# Reshaping a nanobody against an ECF-type sigma factor

The target is an RNA polymerase ECF-type sigma factor from Flavobacteriaceae, possibly a single domain of it: MIADKEYEILELLKVPHSTEAGYRMLLKEFQEQLYWQIRKLVIDHDDAHDVLQNVFVKVFKGIKNFKGDSKLSSWLYRIAYNESMTFLTKKKETASNK

The starting binder is a nanobody (VHH): EVQLVESGGGLVQPGGSLRLSCAASGRTSSIRLMGWFRQAPGQEREFVALIDLSGGRTDYSDSAKGRFTISRDNAKNTVYLQMNSLKPEDTGVYFCAAFLRGPRGGLYWGQGTQVTVSS

Folding the sequences together gives this model.
Amino acid sequence: MIADKEYEILELLKVPHSTEAGYRMLLKEFQEQLYWQIRKLVIDHDDAHDVLQNVFVKVFKGIKNFKGDSKLSSWLYRIAYNESMTFLTKKKETASNK
Amino acid sequence: EVQLVESGGGLVQPGGSLRLSCAASGRTSSIRLMGWFRQAPGQEREFVALIDLSGGRTDYSDSAKGRFTISRDNAKNTVYLQMNSLKPEDTGVYFCAAFLRGPRGGLYWGQGTQVTVSS
């Protein structure tokens, strides 16, 4: 079940000696679907991979503060949207200065 | 795979300074982000600072901003954390982290270096 997998990922990420395995499982379960969501917004393949990595790193940085009020997947999708918008804003600012 | 070795920890008085180093070896060309997390006894590991090795962009936790500076020496595959104005609350084990590029990217940790801020 996807919900059981999310619970497993969260438990692995919260315990110091299993964080590498938790991070790998996070990528395995979510990277394809998040990549395509991000790709719809940022278009370029290399940019989408950078944004995707930012998403996973942000989840890892904030995992101790994740209270379980929503699904991990819902949190991931929200971060993916926000990181895509941040990327696009910075790209627009750089283009304006040229 | 990547190996990370921290150094520079120690005992320091409040208000003092320390400089931590993290040397990376192995498949270092795949590393995109390096940085530092810390763990106090009985606490979860928390973010301190990260640097993007390609562009040099940095990110800091609220507690680190203004006191800590992360920097890099790409020639040595090494990152540094300059810690100034240290407080007892900064006590903990400091772990170097590396995040590798690509769809098969991973997270790697060093063994940690102890920082103790005590009068």
């Amino acid at each position: 079940m996807i919900a059981d997998k999310e619970y497993e990922i969260l438990e692995l990420l919260k315990v110091p000696h299993s964080t590498e395995a938790g991070y790998r499982m996070l990528l395995k379960e979510f990277q394809e679907q998040l990549y395509w969501q991000i790709r719809k917004l940022v278009i370029d393949h290399d940019d989408a991979h950078d944004v995707l990595q930012n998403v996973f790193v942000k989840v890892f940085k904030g995992i101790k503060n994740f209270k379980g009020d929503s699904k991990l997947s819902s949190w991931l999708y929200r971060i993916a949207y926000n990181e895509s918008m941040t990327f696009l804003t910075k790209k627009k600012e750089t283009a304006s200065n040229k | 795979e990547v190996q990370l070795v921290e150094s520079g920890g120690g005992l320091v008085q409040p208000g003092g300074s320390l400089r931590l180093s993290c040397a990376a070896s192995g498949r270092t060309s795949s590393i995109r982000l390096m940085g530092w997390f810390r763990q106090a006894p009985g606490q979860e590991r928390e973010f301190v600072a990260l640097i993007d090795l390609s562009g040099g962009r940095t990110d800091y936790s609220d507690s680190a901003k203004g006191r800590f500076t992360i920097s890099r020496d790409n020639a040595k595959n090494t990152v540094y954390l300059q810690m100034n104005s240290l407080k007892p609350e900064d006590t903990g084990v400091y772990f170097c982290a590396a995040f590798l590029r690509g769809p098969r990217g991973g997270l790697y940790w060093g063994q940690g270096t102890q920082v103790t801020v005590s009068s």

The site is largely helical. Binder F37, F99, L107 and W109 gather around target F60, with target Y23 and V57 extending this hydrophobic patch. Binder R32 hydrogen-bonds to target Q53 and N54, while binder E46 and D59 form salt bridges with target K64 and K61.

Numbering is sequential along each chain, not by an antibody scheme. Each variant is built on and compared with the baseline, the best design so far. All structures and binding changes are computed, not measured in the lab.

## CDR3 and the edge of CDR2

What do R57S in CDR2 and F99L in CDR3 do together?

Prediction: Binding is predicted to weaken greatly. Binder R57 sits near the like-charged target K90, and F99 rests against target Y23, V57 and F60. The variant cannot be placed reliably, so its contacts offer no explanation.

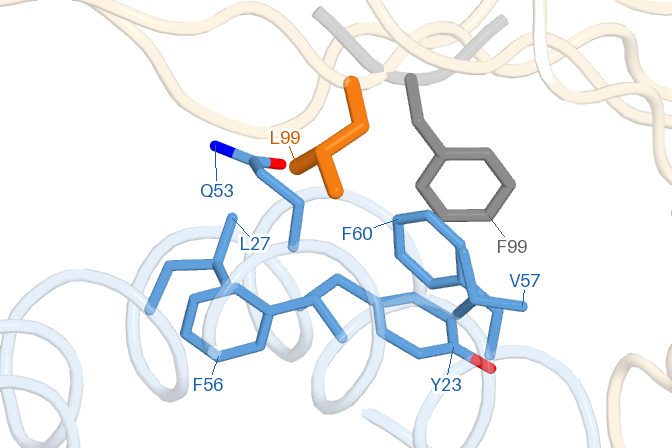
F99L beside target Y23, V57 and F60, with the old side chain gray, the new one orange and target residues blue. Dashes in these pictures mark polar contacts in a single prediction; the discussion ignores those that don't recur across predictions.

How do L107I and Y108H, late in CDR3, fare?

Prediction: A large drop in affinity is expected. Binder L107 touches target T19, Y23 and F60, whereas isoleucine keeps only F60, and H108 loses tyrosine's faint contact with target E20. The pose shifts and binder W109 loses its hydrogen bonds, which may contribute.

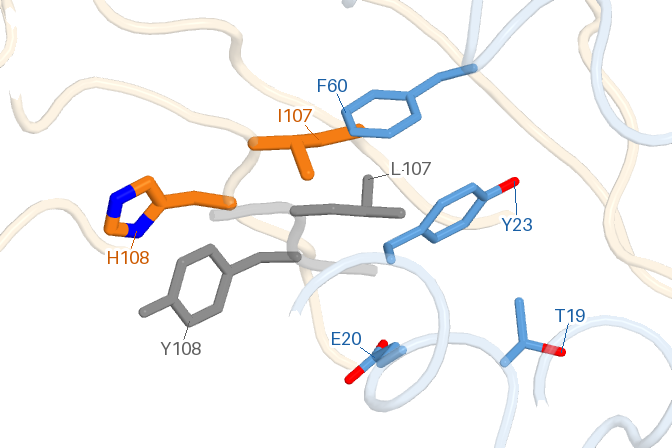
L107I and Y108H with target T19, E20, Y23 and F60.

What about G106V with L107T?

Prediction: The pair is predicted to weaken binding sharply, and no dependable pose emerges. Binder G106 only grazes target Y23. Valine may restrict the loop, and threonine may suit the hydrophobic patch less than leucine does.

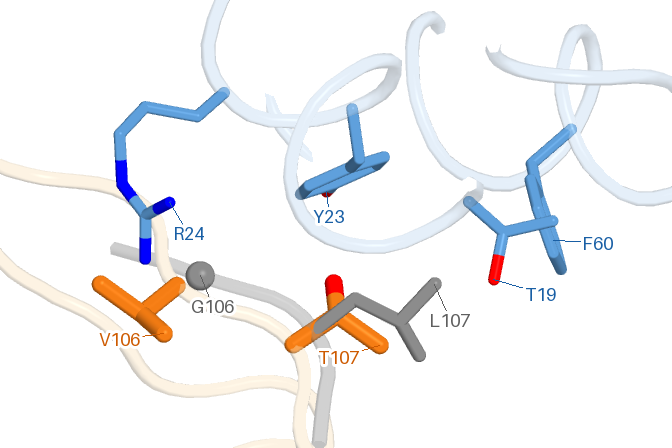
G106V and L107T overlaid on the baseline pose, near target T19, Y23 and F60.

What follows from R101Y and P103A in mid-CDR3?

Prediction: Expected affinity falls steeply. Binder R101 brushes target Q53, and the P103 backbone hydrogen-bonds to target Q31. The variant has no trustworthy pose, leaving the cause open.

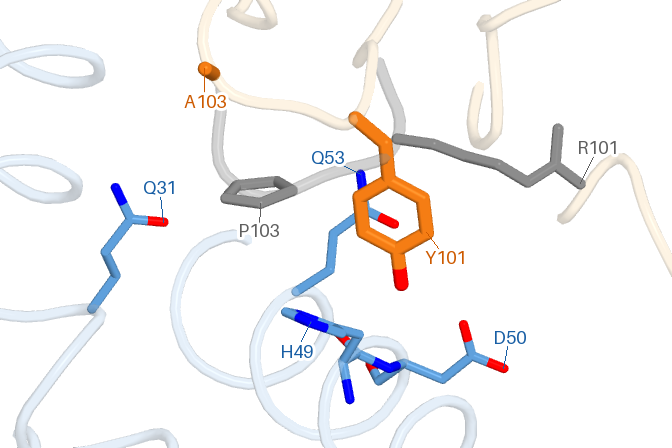
R101Y and P103A overlaid on the baseline pose, near target Q31 and Q53.

Does Y108K alone make a difference?

Prediction: Modelled binding is essentially unchanged, and the swap is not kept. A marginal contact with target E20 gives way to a positive charge near target R24, apparently at little cost.

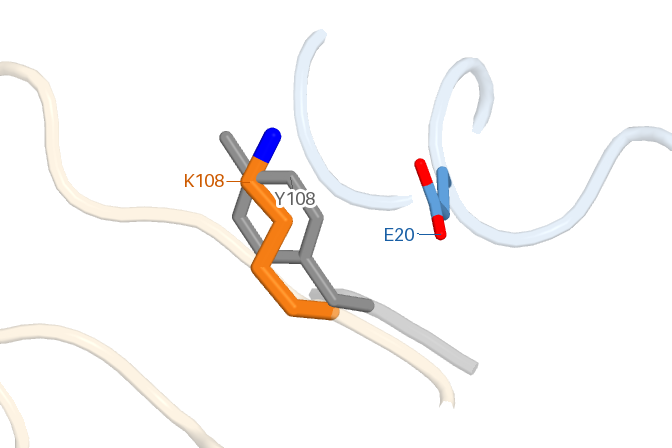
Y108K beside target E20.

What does R57A do by itself?

Prediction: It is expected to reduce affinity. Alanine removes the like charge near target K90 but makes no lasting contact. The pose shifts, and binder L107 and W109 let go of target T19, perhaps outweighing any relief from repulsion.

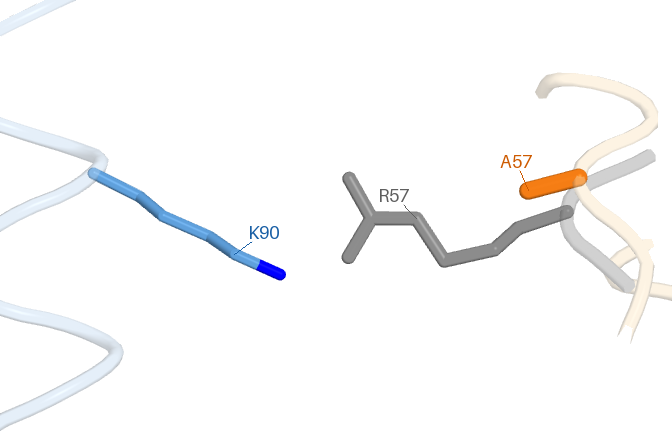
R57A beside target K90.

And R101K on its own?

Prediction: Much weaker binding is predicted, with no reliable pose. Lysine preserves the charge, so arginine's shape or hydrogen bonding may matter. Its slight contact with target Q53 does not explain the loss.

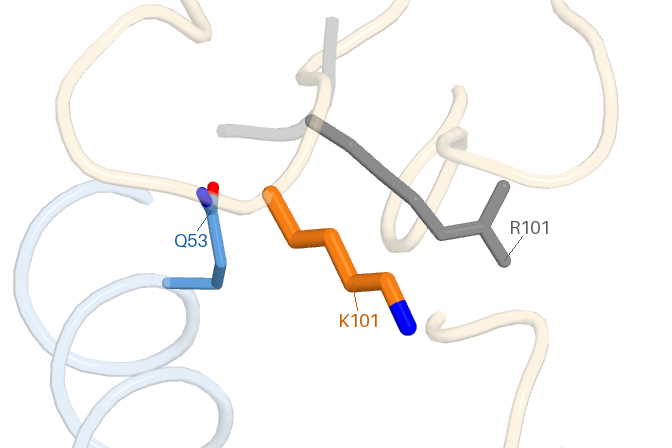
R101K beside target Q53.

## The middle of CDR3 and the surface around target Q31

What happens with G102F?

Prediction: The swap is predicted to strengthen binding and enters the baseline. Glycine has no stable contact, whereas phenylalanine nestles among target L27, Q31, H49, L52, Q53 and F56, probably filling a partly hydrophobic pocket. The pose shifts, and binder R32 trades two hydrogen bonds for a salt bridge with target D50.

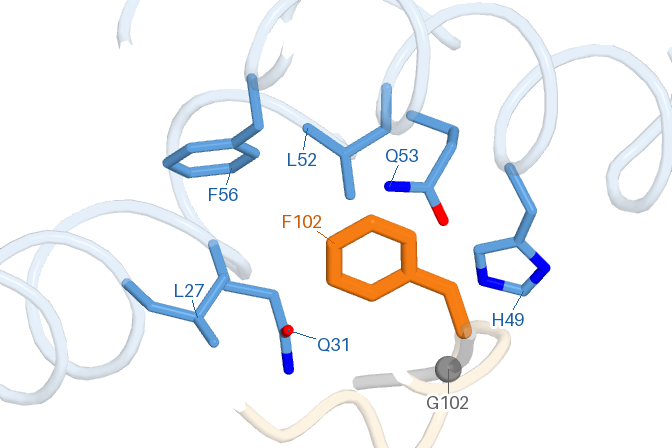
G102F among target L27, Q31, H49, L52, Q53 and F56.

How does the neighbouring swap P103D fare?

Prediction: It is expected to reduce affinity greatly. Proline now lies against target H49, which aspartate hardly reaches, and binder F102 loses contact with target Q53. Proline's rigid ring may help position its aromatic neighbour.

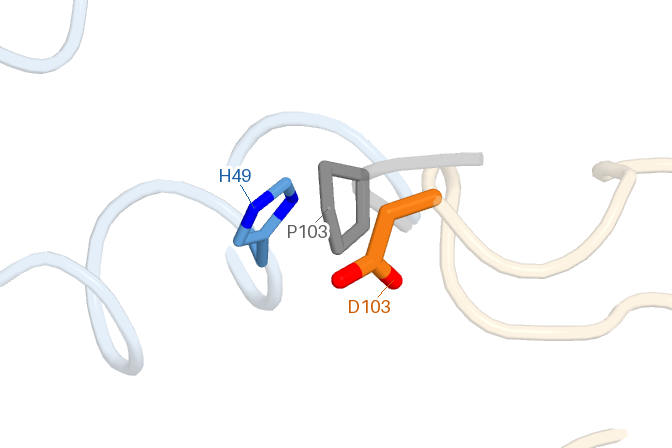
P103D beside target H49.

What does G105P do further along the loop?

Prediction: Predicted binding is far weaker. Proline meets target Q31 more fully than glycine does, but binder F102 loses target L27 and Q53. The loop may need glycine's backbone freedom to seat that ring.

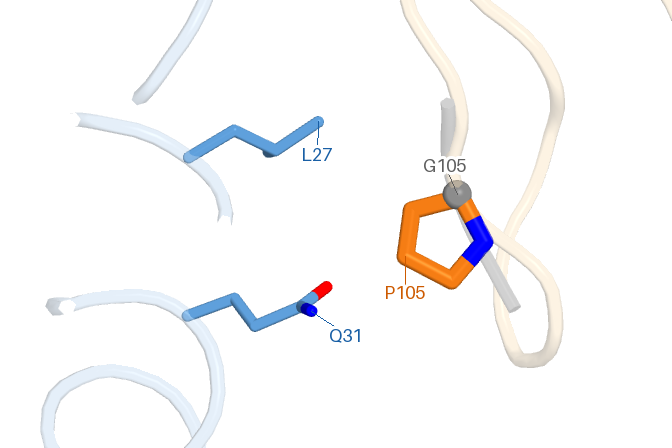
G105P with target L27 and Q31.

What if F99L is paired with F102H?

Prediction: Affinity is expected to fall. Binder residue 99 moves from target F60 to L27 and F56. Histidine hydrogen-bonds to target E32 and touches Y35, but gives up target L27, Q53 and F56, suggesting that a polar ring fits the pocket less well.

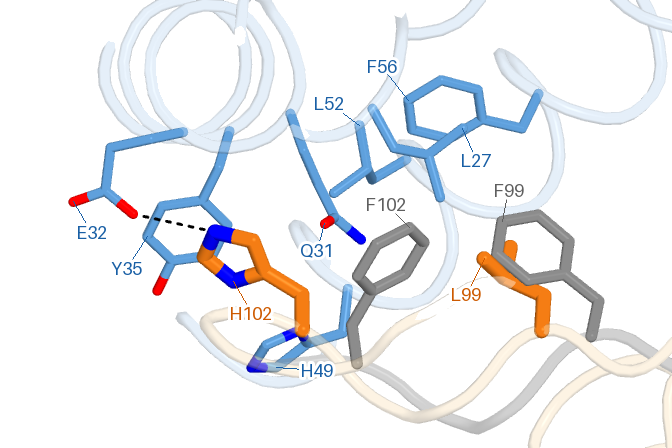
F99L and F102H with target L27, E32, Y35 and F56.

And if F99L is paired with L100T?

Prediction: This pair is expected to enhance affinity, and both swaps join the baseline. Binder L99 reaches target L27, while T100 drops a faint contact with target Q53. New hydrogen bonds link binder D52 to target Q53, and the binder's R104 and G105 backbones to target Q31. The loop may settle better, though neither swap can take sole credit.

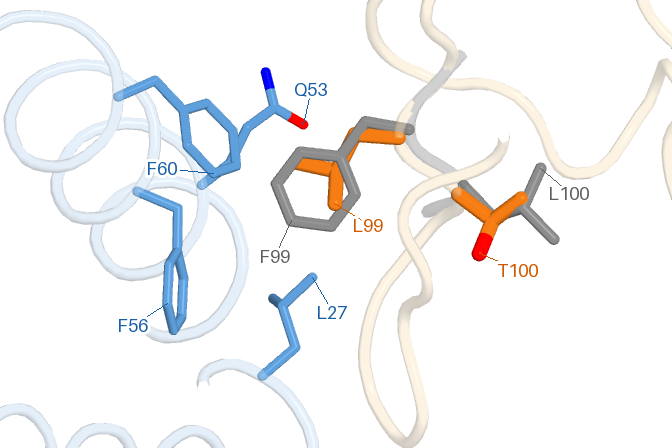
F99L and L100T with target L27, Q53, F56 and F60.

## The three CDRs along the target helices

What comes of L33N in CDR1 with L50F in CDR2?

Prediction: Stronger binding is predicted, and both swaps are carried forward. Binder N33 turns a packing contact with target Q53 into a hydrogen bond and also touches target V57. Binder F50 spans target V57 and F60, where leucine reaches only V57. Together these gains appear to outweigh the lost polar contacts of binder D52 and D59.

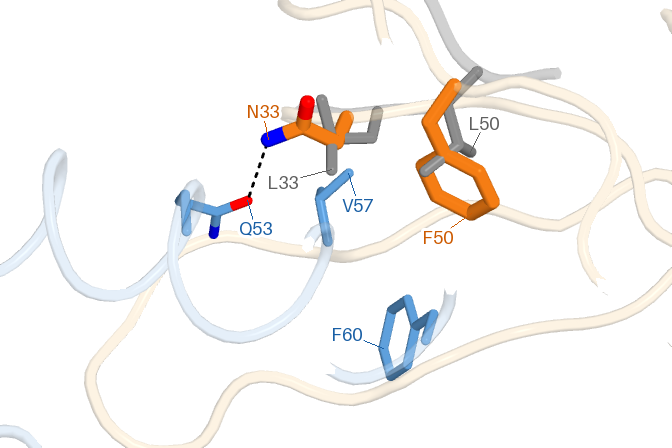
L33N and L50F with target Q53, V57 and F60.

How do the aromatic swaps L99F and L107F fare?

Prediction: They are predicted to weaken binding substantially. Binder F99 exchanges target L27 for F56, while F107 keeps target Y23 and F60 and adds a backbone hydrogen bond to target R24. Binder R104 loses its bond to target Q31, and two framework contacts disappear, possibly because the extra bulk crowds the interface.

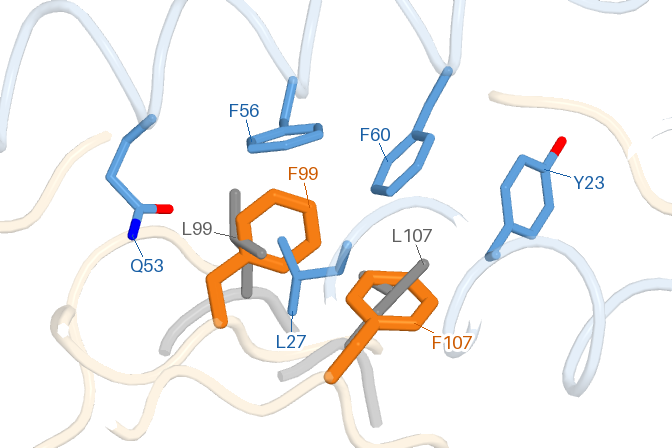
L99F and L107F with target Y23, L27, F56 and F60.

What is the effect of F102S with P103N?

Prediction: Lower affinity is expected. Both small polar side chains merely skim target Q31, in place of the ring's broad contacts and proline's contact with target H49. Emptying the pocket is a plausible cause.

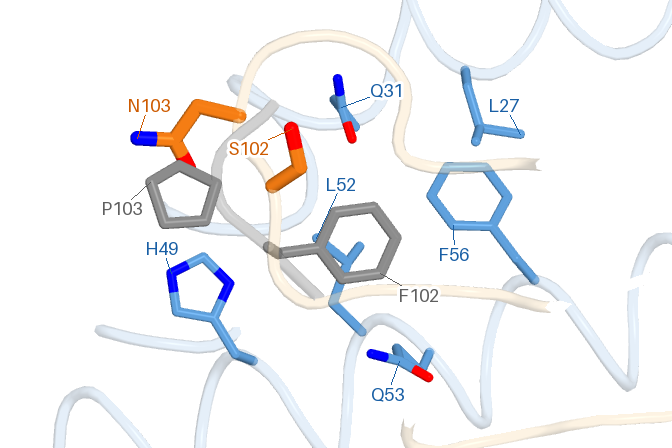
F102S and P103N with target L27, Q31, H49 and F56.

What about R57H with F102R?

Prediction: Binding is predicted to weaken. Binder H57 hydrogen-bonds to target K90, replacing arginine's contacts with target N54 and E83. Binder R102 finds no steady partner, as might happen when a charged side chain faces a partly hydrophobic pocket.

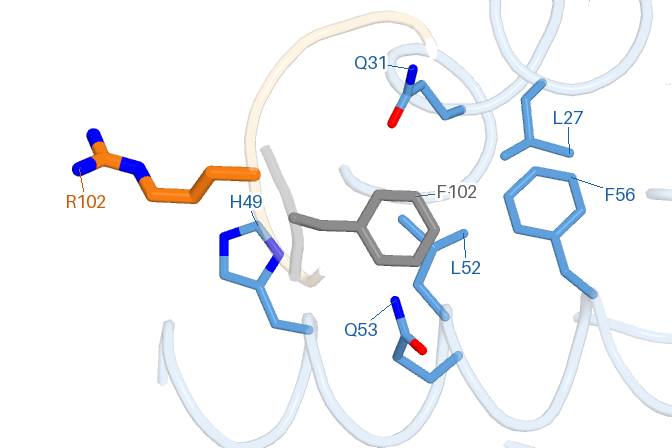
F102R with target L27, H49, L52 and F56.

Do F50L and R104N change the picture?

Prediction: Expected affinity stays about level, and the baseline stands. Binder L50 keeps target V57 but loses F60, so a ring here seems dispensable, at least in this pairing. Binder N104 still bonds to target Q31, presumably because that bond uses the backbone.

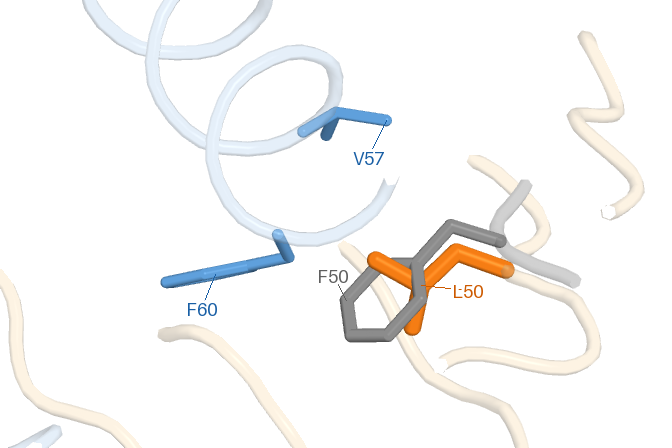
F50L with target V57 and F60.

What does R57H do alone?

Prediction: Modelled binding holds steady, and the swap is not kept. Histidine loses the contact with target N54 and the salt bridge to target E83, but removes a like charge near target K58, and binder D59 pairs again with target K61. These effects may cancel, which points to F102R as the costly swap in the earlier pair.

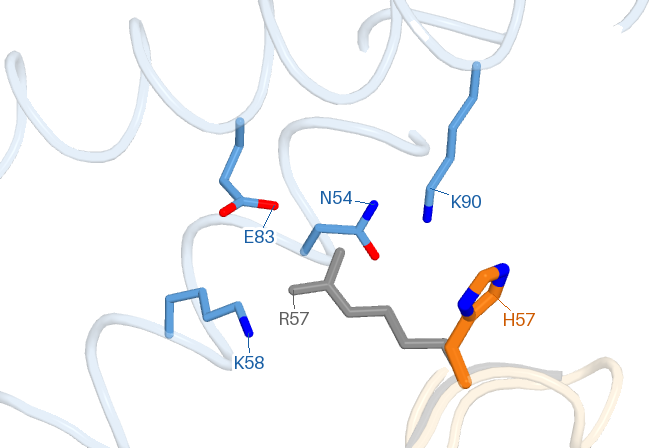
R57H with target N54, K58, E83 and K90.

## The whole interface

The best design carries L33N, L50F, F99L, L100T and G102F. Its interface is modelled with confidence, and it is predicted to bind far more strongly than the starting nanobody.

Its sequence is: EVQLVESGGGLVQPGGSLRLSCAASGRTSSIRNMGWFRQAPGQEREFVAFIDLSGGRTDYSDSAKGRFTISRDNAKNTVYLQMNSLKPEDTGVYFCAALTRFPRGGLYWGQGTQVTVSS

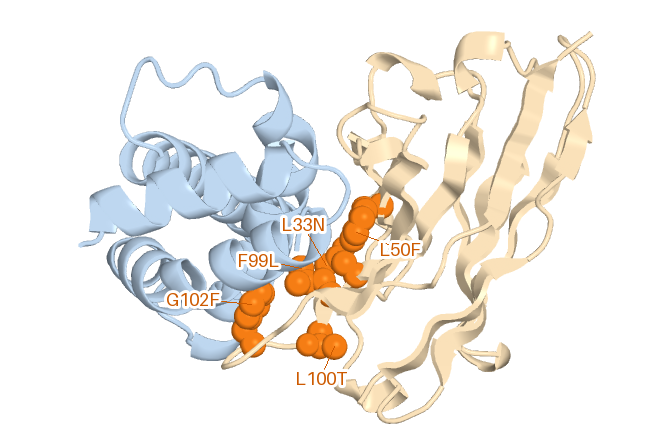
The final complex, with the target pale blue, the binder pale orange and side chains that differ from the start as orange spheres.

The predictions favor a hydrophobic ring at binder position 102, set among target L27, L52 and F56. They also favor keeping binder R101, P103 and G105, which probably shape the loop around it. Binder L107 and the framework's F37 cover target Y23 and F60.

Binder L99 with T100, and N33 with F50, are favored as pairs. They combine hydrophobic packing with hydrogen bonds to target Q53, although position 50 also accepts leucine alongside R104N.

The predictions argue against small, polar or charged residues at binder position 102 and against replacing L107, though those swaps always come with another. Single swaps give clearer warnings: R101K, P103D and G105P each greatly reduce predicted affinity, and R57A lowers it in the starting design.